Q: What chemical problem does this site pose for a binder?

A: The target, a DUF4232 domain-containing protein from Streptomyces, offers a largely polar patch of strands and a loop. A binder must satisfy backbone groups and charged side chains that water already serves well. These structures and outcomes are all predictions, with no measured affinities behind them.

Q: Our binder is a nanobody, and both chains are numbered sequentially.

Target: MRTTPAAVTAALVAALTLTACGDSSDTPGTSDEDTASGAAGGKVTACAADKLTVGFGPSNAAPAAGDTGNIPVTLTNTGSTCTLQGVPDTEVHSGDSSWTVSTEEGAAEPKLTLAENAAASFTITYVRGAAGDPEQAVRPERVEFRLPGGGTAQSYAWPDAEVAVKSAEELDMTVSPFLPSGD

Starting nanobody: QVQLQESGGGLVQAGGSLRLSCAVSGSVFSIFIADWYRQAPGKQRELVASLANSGYTNYADSVKGRFTITRDNAKNTVYLQMNSLKPEDTAVYYCHAFIETPSRPGKLDPYWGQGTQVTVSS

In silico complex, binder last:
């Protein structure tokens, strides 16, 4: 016979590879996201767009070109308890043109849990444009939101005035993350 | 339920004209944006014409000056007048609209018609 079931010694070499791997597997704490998922216990899933009722305003209208306007957008959960986090993907449309709306820099994105009839909000902030000059201002006709994580976009009539053009590809407009509503 | 139904398609010789109609039925506050799309065999669906509540219109370059989109809000009907038709206009034409209904004021939902065939013979 062969004294080389050196497979036995190869198994010891495999043991060396196991020790390299084994040293990283001693911390159940490194899977905190799995533990947090298990701690959630139930099936609290992300809010579905068709279960959120959207309302606009009251806005702080921008009285003149160059002033800042703010449009609060309230989302009310009409379904079971769900979670909401992040910034809505936002586009505005006028004719066949569309613009992706930039997100507010540096803002916190808390994870919200919305019980039935609870609300969250985000804010559209824009600079008022001067009417009558399409190279300097656009009056949006439709605003479109898509929840983080995808799904069907939801469209609404633009509720306010002309928006200043910042560049060829960008309007002077931002959206904030979702925040708890005072309601 | 809101429904869109196209009519007015058919066979026409090159240089001829057709008028497509899109009747919108159901509970409707407004037809906020109305569009016509077309899809030729083996091609992707393309926008042909669009009409917004503002009165703004947009046309594909291939149909500018030949096609006109209009609407009659009293009849909840959208039209596409197609003049000087060419064989390359042969396609299924679809009505599409963003519509506000009384159940969700302010919300605009997209709706599609079933399509109508337009065939332009040379």
């Amino acid at each position: 016979m062969r004294t080389t079931p050196a497979a036995v010694t190869a198994a010891l070499v495999a043991a060396l590879t196991l020790t390299a791997c084994g040293d990283s597997s001693d911390t159940p704490g490194t899977s905190d996201e799995d533990t947090a998922s298990g701690a959630a216990g139930g099936k609290v899933t992300a809010c579905a767009a068709d279960k959120l009722t959207v309302g606009f305003g009251p806005s702080n209208a921008a009285p003149a070109a160059g002033d800042t306007g703010n449009i609060p957008v309230t989302l009310t959960n009409t379904g079971s308890t769900c979670t909401l986090q992040g910034v809505p993907d936002t586009e505005v449309h006028s004719g066949d043109s569309s613009w992706t709306v930039s997100t507010e820099e540096g803002a916190a994105e808390p994870k919200l849990t919305l019980a039935e009839n609870a609300a969250a909000s985000f804010t559209i902030t824009y600079v008022r444009g001067a009417a009558g000059d399409p190279e300097q201002a656009v009056r949006p006709e439709r605003v479109e939101f898509r929840l983080p994580g995808g799904g069907t976009a939801q469209s609404y009539a633009w509720p306010d005035a002309e928006v200043a053009v910042k560049s060829a590809e960008e309007l002077d407009m931002t959206v904030s993350p979702f925040l708890p509503s005072g309601d | 339920q809101v429904q869109l139904q196209e009519s007015g398609g058919g066979l026409v010789q090159a240089g001829g004209s057709l008028r497509l109609s899109c009747a919108v039925s159901g509970s409707v506050f407004s037809i906020f944006i109305a569009d016509w799309y077309r899809q030729a065999p083996g091609k992707q669906r393309e926008l042909v014409a669009s009409l917004a509540n503002s009165g703004y219109t947009n046309y594909a370059d291939s149909v500018k000056g030949r096609f006109t989109i209009t609407r009659d809000n009293a009849k909840n009907t959208v039209y596409l007048q197609m003049n000087s038709l060419k064989p390359e206009d042969t396609a299924v034409y679809y009505c599409h609209a963003f519509i506000e209904t009384p159940s969700r004021p302010g919300k605009l939902d997209p709706y599609w018609g079933q399509g109508t065939q337009v065939t332009v013979s040379s």

How do they meet?

A: The binder's CDR3 pairs backbone to backbone with target Ser155 and Ala157. Its CDR1 lies against target Glu141 and Arg142, while CDR2 hydrogen-bonds to target Glu141 and Asp96.

Q: What does mutating the binder with Phe32Trp+Ser54Trp do?

A: It ranks far worse, with no reliable pose. Phe32 in CDR1 normally rests on target Glu141 and Ala157, and Ser54 in CDR2 hydrogen-bonds to that glutamate. Two bulky indoles may crowd this spot.

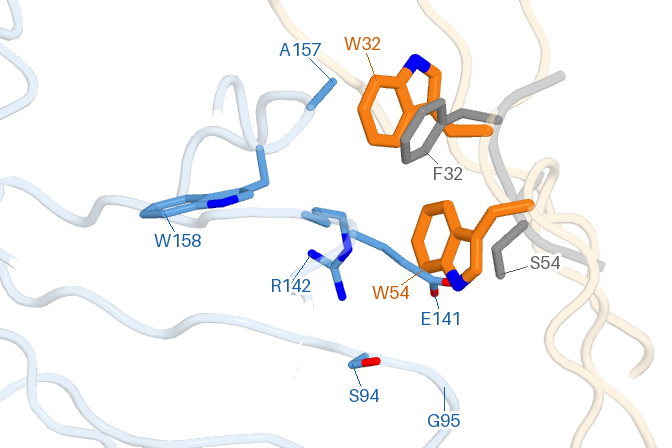
Phe32Trp+Ser54Trp overlaid on the earlier pose near target Glu141 and Ala157, with old side chains gray, new ones orange and target residues blue. These views use one predicted model apiece and draw its polar contacts as dashes; the description keeps to bonds found in a majority of the models.

Q: And Gly106Tyr, in CDR3?

A: Computed binding goes up sharply. The backbone hydrogen bond to target Ala157 persists, and the new ring lies against target Phe56 and Pro159, probably burying nonpolar surface. This becomes the current lead.

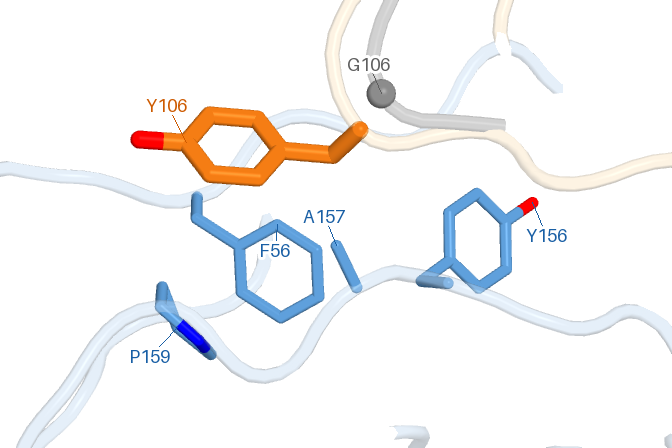
Gly106Tyr beside target Phe56, Ala157 and Pro159.

Q: What about Tyr59Ala+Arg104Tyr?

A: The pair ranks better and is carried forward, though the contacts don't explain why. Position 59 in CDR2 makes no steady contact either way. Arg104 in CDR3 grazed target Leu52 and Thr53, whereas Tyr104 holds nothing consistently. Binder Tyr56 also loses target Gly95, and binder Lys107 loses target Gln154.

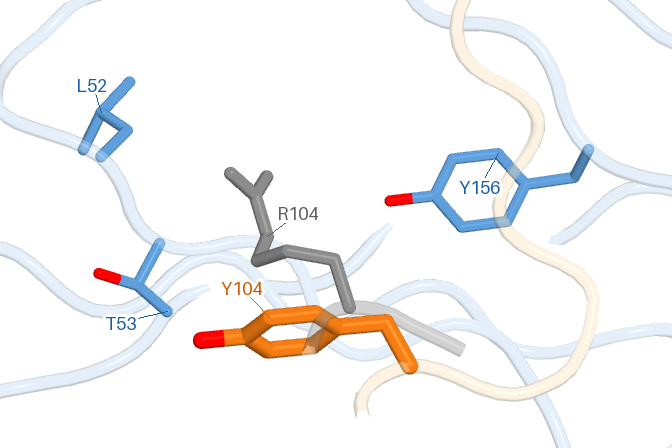
Arg104Tyr near target Leu52 and Thr53.

Q: How does Phe32Lys+Ser54Asn fare?

A: It is computed to be strongly unfavorable, leaving the placement uncertain. Lysine might seem to suit target Glu141, but it removes the flat ring lying there. Ser54 only brushes that glutamate in the current lead, yet its replacement could also contribute.

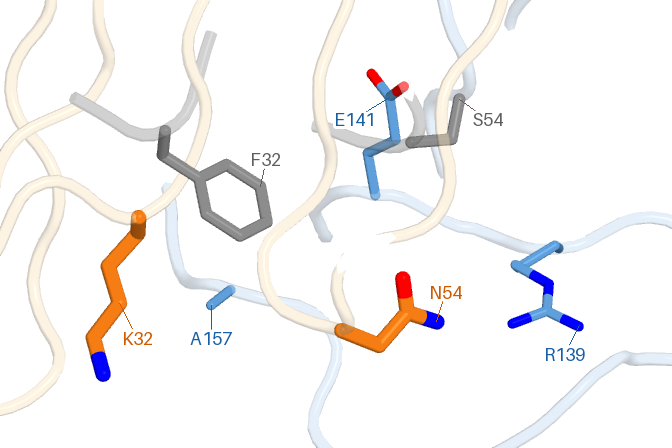
Phe32Lys+Ser54Asn near target Arg139, Glu141 and Ala157.

Q: What happens with Ser50Gly+Leu108Pro?

A: Computed binding drops steeply, and no dependable pose emerges. Ser50 in CDR2 scarcely reaches target Asp96. Leu108 in CDR3, however, nestles against target Arg142, Ser155, Tyr156 and Ala157, and pairs its backbone with the serine. Proline lacks an amide hydrogen and could disrupt that pairing.

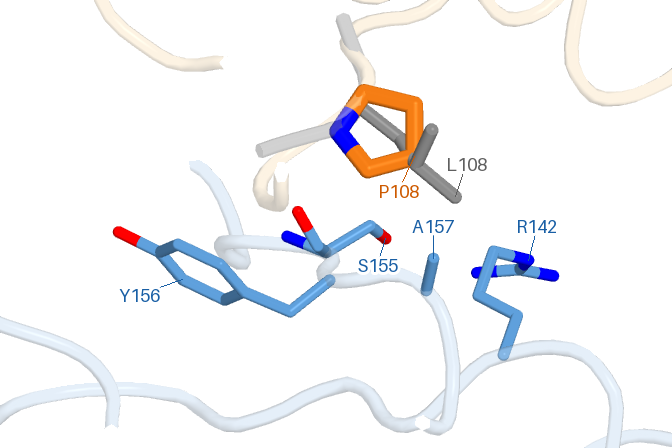
Leu108Pro overlaid on the earlier pose by target Arg142 and Ser155.

Q: And Asn53His+Leu108Tyr?

A: This is predicted to destabilize the complex severely, with no clear docking. Asn53 in CDR2 had a backbone hydrogen bond to target Glu141. Tyrosine may fit leucine's niche poorly, but the two effects can't be separated.

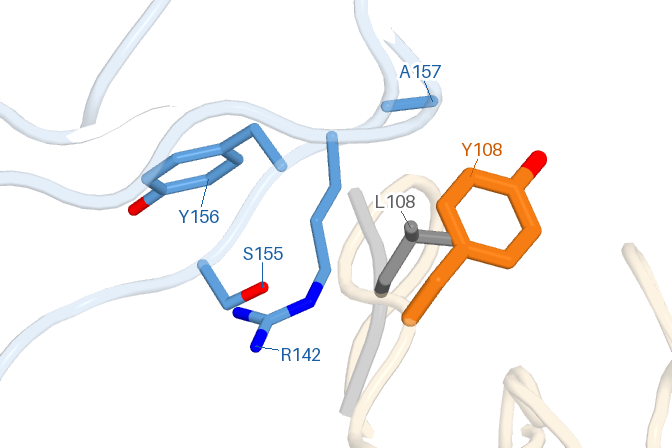
Leu108Tyr near target Arg142, Ser155 and Tyr156.

Q: What does Leu108Met do alone?

A: It ranks far worse and yields no trustworthy pose. Methionine is similarly hydrophobic and can make the same backbone bonds, so leucine's branched shape seems to matter against target Arg142 and the neighboring strand.

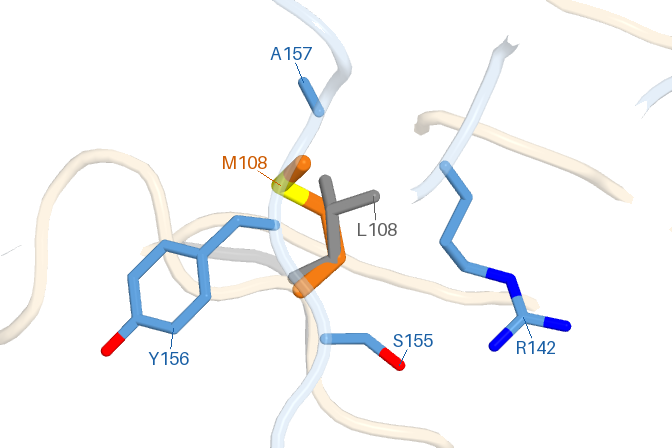
Leu108Met overlaid on the earlier pose by target Arg142 and Tyr156.

Q: What comes of Ala52His+Tyr106Gly?

A: The pair is predicted to improve binding and becomes the current lead. Ala52 in CDR2 hardly reached target Glu141; histidine hydrogen-bonds to it and presses against both it and target Gly95. Binder Tyr56 gains contact with target Gly95 and Asp96, including a hydrogen bond to the aspartate. Gly106 gives up the ring's packing but keeps its backbone bond to target Ala157. The fuller CDR2 contact plausibly outweighs that loss, though neither mutation is isolated here.

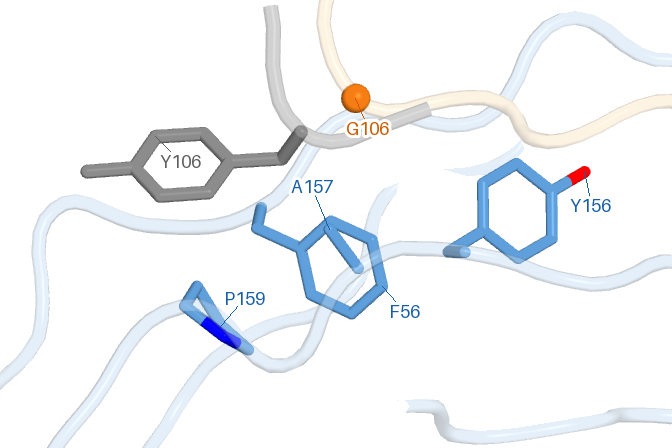
Tyr106Gly beside target Phe56, Ala157 and Pro159.

Q: What about Phe32Leu+Gly106Tyr?

A: Computed binding falls a long way, and the pose becomes uncertain. Tyr106 was favorable earlier, so suspicion falls on losing the Phe32 ring over target Glu141 and Ala157. Still, tyrosine may behave differently with His52 present.

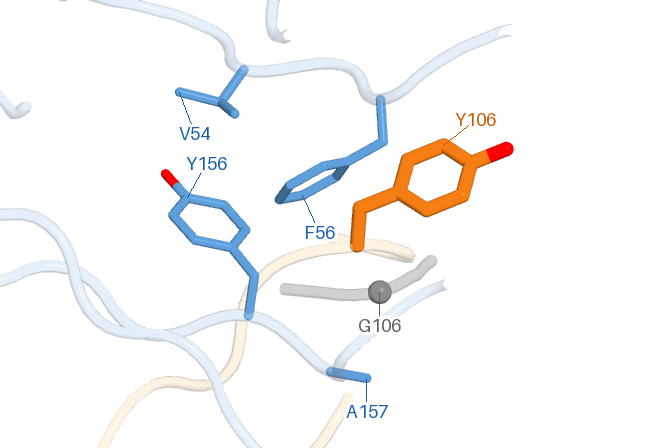
Gly106Tyr overlaid on the earlier pose near target Phe56 and Ala157.

Q: How does Phe98Met+Tyr104Asp rank?

A: Far worse, without a credible pose. Phe98 in CDR3 lies on target Arg142 and Ser155, and an aromatic face suits arginine's flat, charged group. In the current lead, Tyr104 rests on target Thr53 and hydrogen-bonds to the backbone of target Val54. Losing either ring could be responsible.

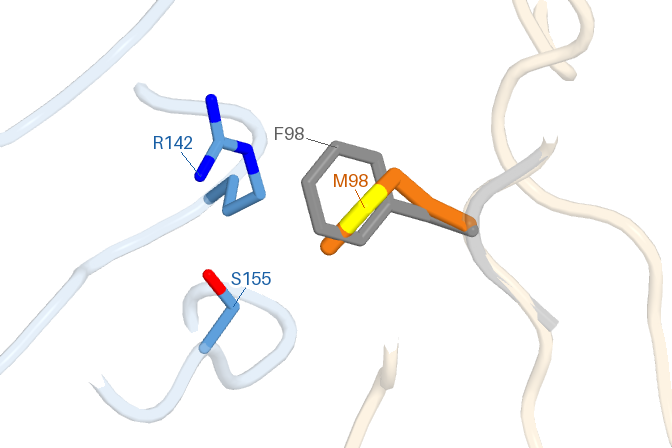
Phe98Met overlaid on the earlier pose by target Arg142 and Ser155.

Q: And Phe32Leu+Phe98Pro?

A: These are predicted to impair binding greatly, and no settled pose remains. The rings covering target Glu141 and Arg142 both go, and proline may also distort the base of CDR3.

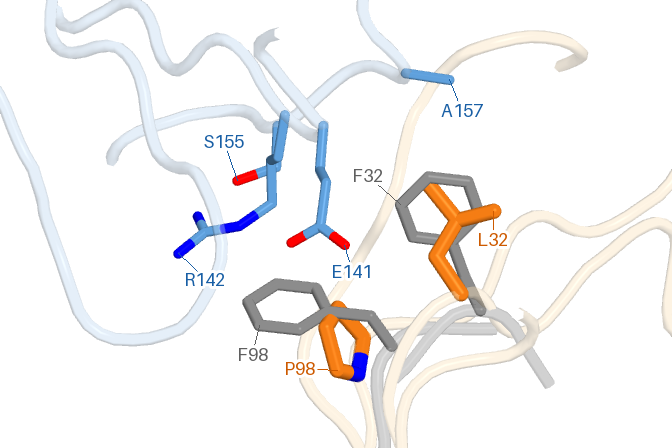
Phe32Leu+Phe98Pro overlaid on the earlier pose near target Glu141, Arg142, Ser155 and Ala157.

Q: What does Gly106Lys do?

A: It ranks worse. Lysine keeps the backbone bond to target Ala157 and adds packing there, but the loop's contacts shift. Binder Tyr104 leaves target Thr53 and Val54 for target Phe56, while binder Pro105 meets target Gly55 and Phe56. The new packing apparently doesn't repay the lost hydrogen bond.

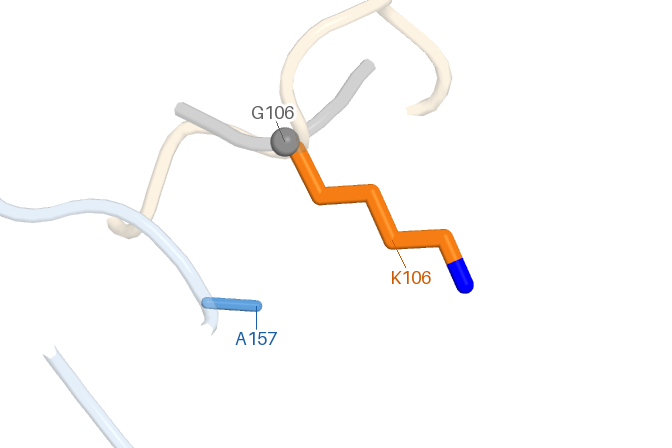
Gly106Lys beside target Ala157.

Q: And its neighbor, with Lys107Gly?

A: That is computed to be highly unfavorable, with no convincing pose. Lys107 hydrogen-bonds to target Gln154 and lies along both it and target Tyr156. Glycine removes those side-chain contacts and may loosen the paired segment.

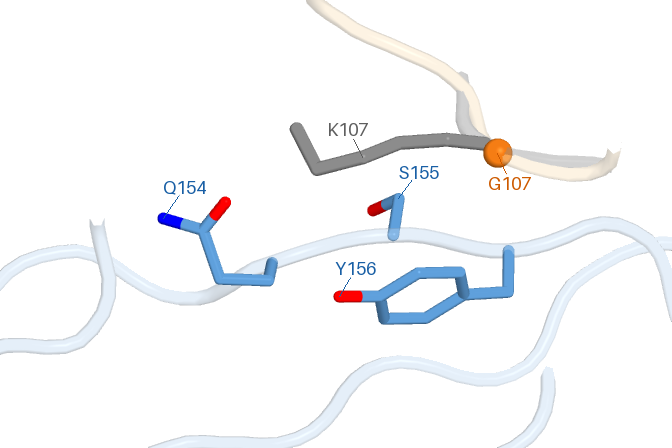
Lys107Gly overlaid on the earlier pose by target Gln154 and Tyr156.

Q: What about Phe98Leu+Tyr104Lys?

A: Computed binding goes down heavily, and the docking is unresolved. Leucine offers target Arg142 no aromatic face, and lysine may not reproduce tyrosine's fit at target Thr53 and Val54.

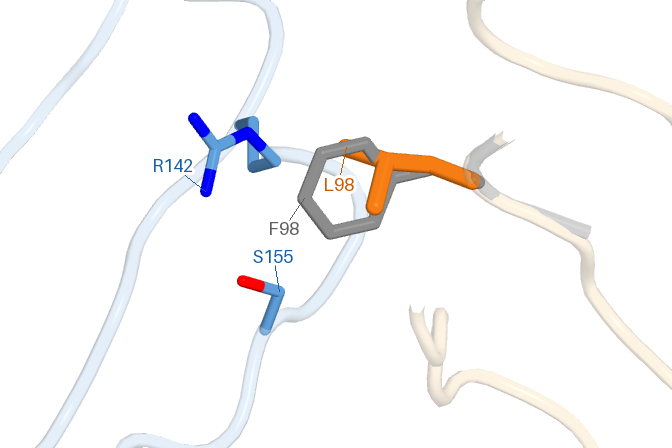
Phe98Leu overlaid on the earlier pose by target Arg142 and Ser155.

Q: How does Gly106Asp+Leu108Gly turn out?

A: The round ranks far worse, lacking a reliable pose. Both positions pair with the target strand, at Ala157 and Ser155 respectively. Stripping away leucine's side chain could suffice, so aspartate's share is unknown.

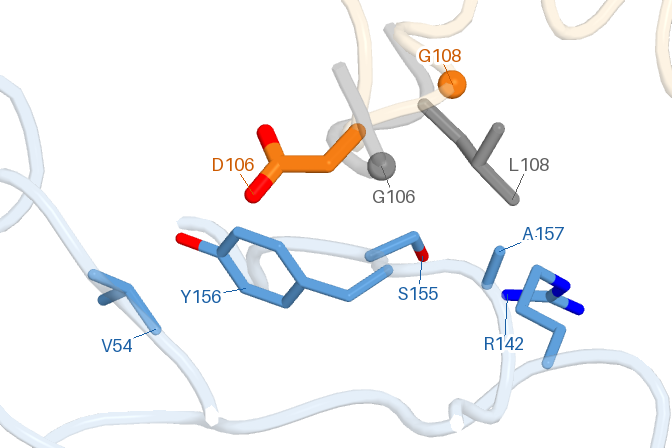
Gly106Asp+Leu108Gly overlaid on the earlier pose near target Arg142, Ser155 and Ala157.

Q: What follows from Phe32Trp+Tyr104Glu?

A: The complex is predicted to be greatly destabilized, with no firm placement. Tryptophan may be too large over target Glu141 and Ala157. Glutamate loses the ring on target Thr53 and has no hydroxyl to offer the target backbone.

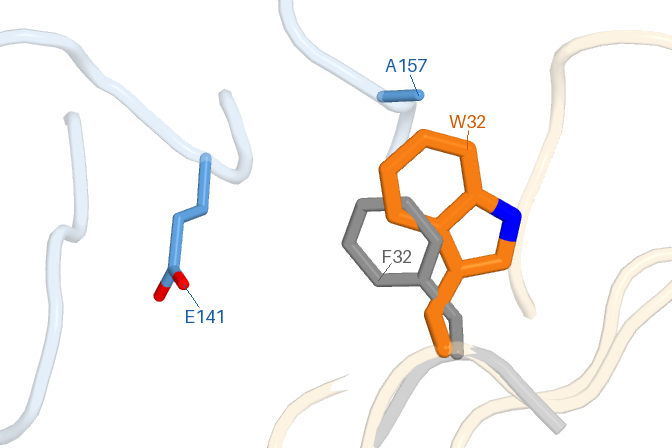
Phe32Trp overlaid on the earlier pose by target Glu141 and Ala157.

Q: And Phe98Leu+Leu108Arg?

A: It ranks far worse, again without a dependable pose. Both original side chains touch target Arg142 and Ser155. The mutations reshape that shared cover and put a positive charge near the target's arginine, which probably repels it.

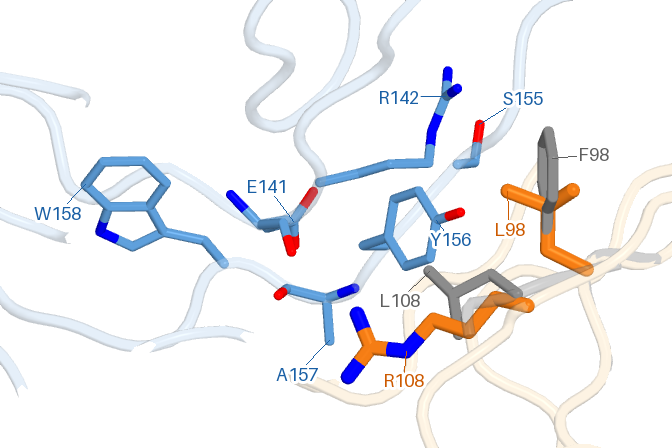
Phe98Leu+Leu108Arg overlaid on the earlier pose near target Arg142, Ser155 and Tyr156.

Q: Which design comes out best overall?

A: The one carrying Ala52His+Tyr59Ala+Arg104Tyr, with position 106 back at glycine. It ranks far better than the start, and its interface is predicted with confidence.

Final nanobody: QVQLQESGGGLVQAGGSLRLSCAVSGSVFSIFIADWYRQAPGKQRELVASLHNSGYTNAADSVKGRFTITRDNAKNTVYLQMNSLKPEDTAVYYCHAFIETPSYPGKLDPYWGQGTQVTVSS

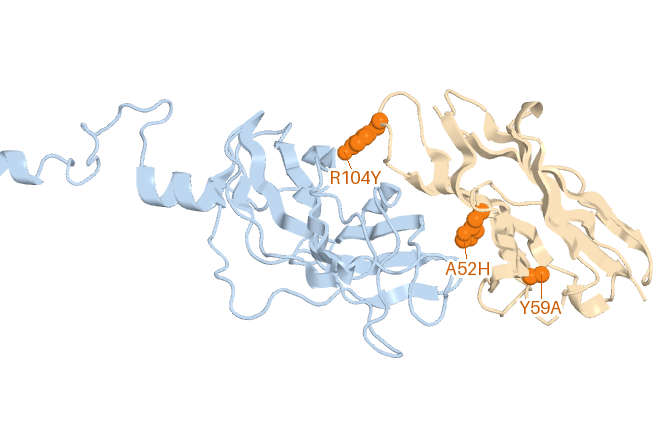
The final complex, with the target pale blue, the binder pale orange and side chains differing from the start as orange spheres.

Q: So what does this target want from a binder?

A: The predictions favor a CDR3 that pairs with target Ser155 and Ala157, with branched Leu108 and long, hydrogen-bonding Lys107 alongside. Even alone, methionine at 108 or glycine at 107 is computed to be very costly. Binder position 106 suits glycine, or tyrosine in an earlier setting, while lysine ranks worse.

They also favor the binder's aromatic Phe32 over target Glu141, Phe98 over target Arg142 and Tyr104 at target Thr53 and Val54, although the evidence comes from paired mutations. CDR2 supplies polar partners: His52 and Ser54 for target Glu141, and Tyr56 and Asn58 for target Asp96. The predictions argue against replacing the phenylalanines, putting charge at binder position 104, or changing the shape of Leu108.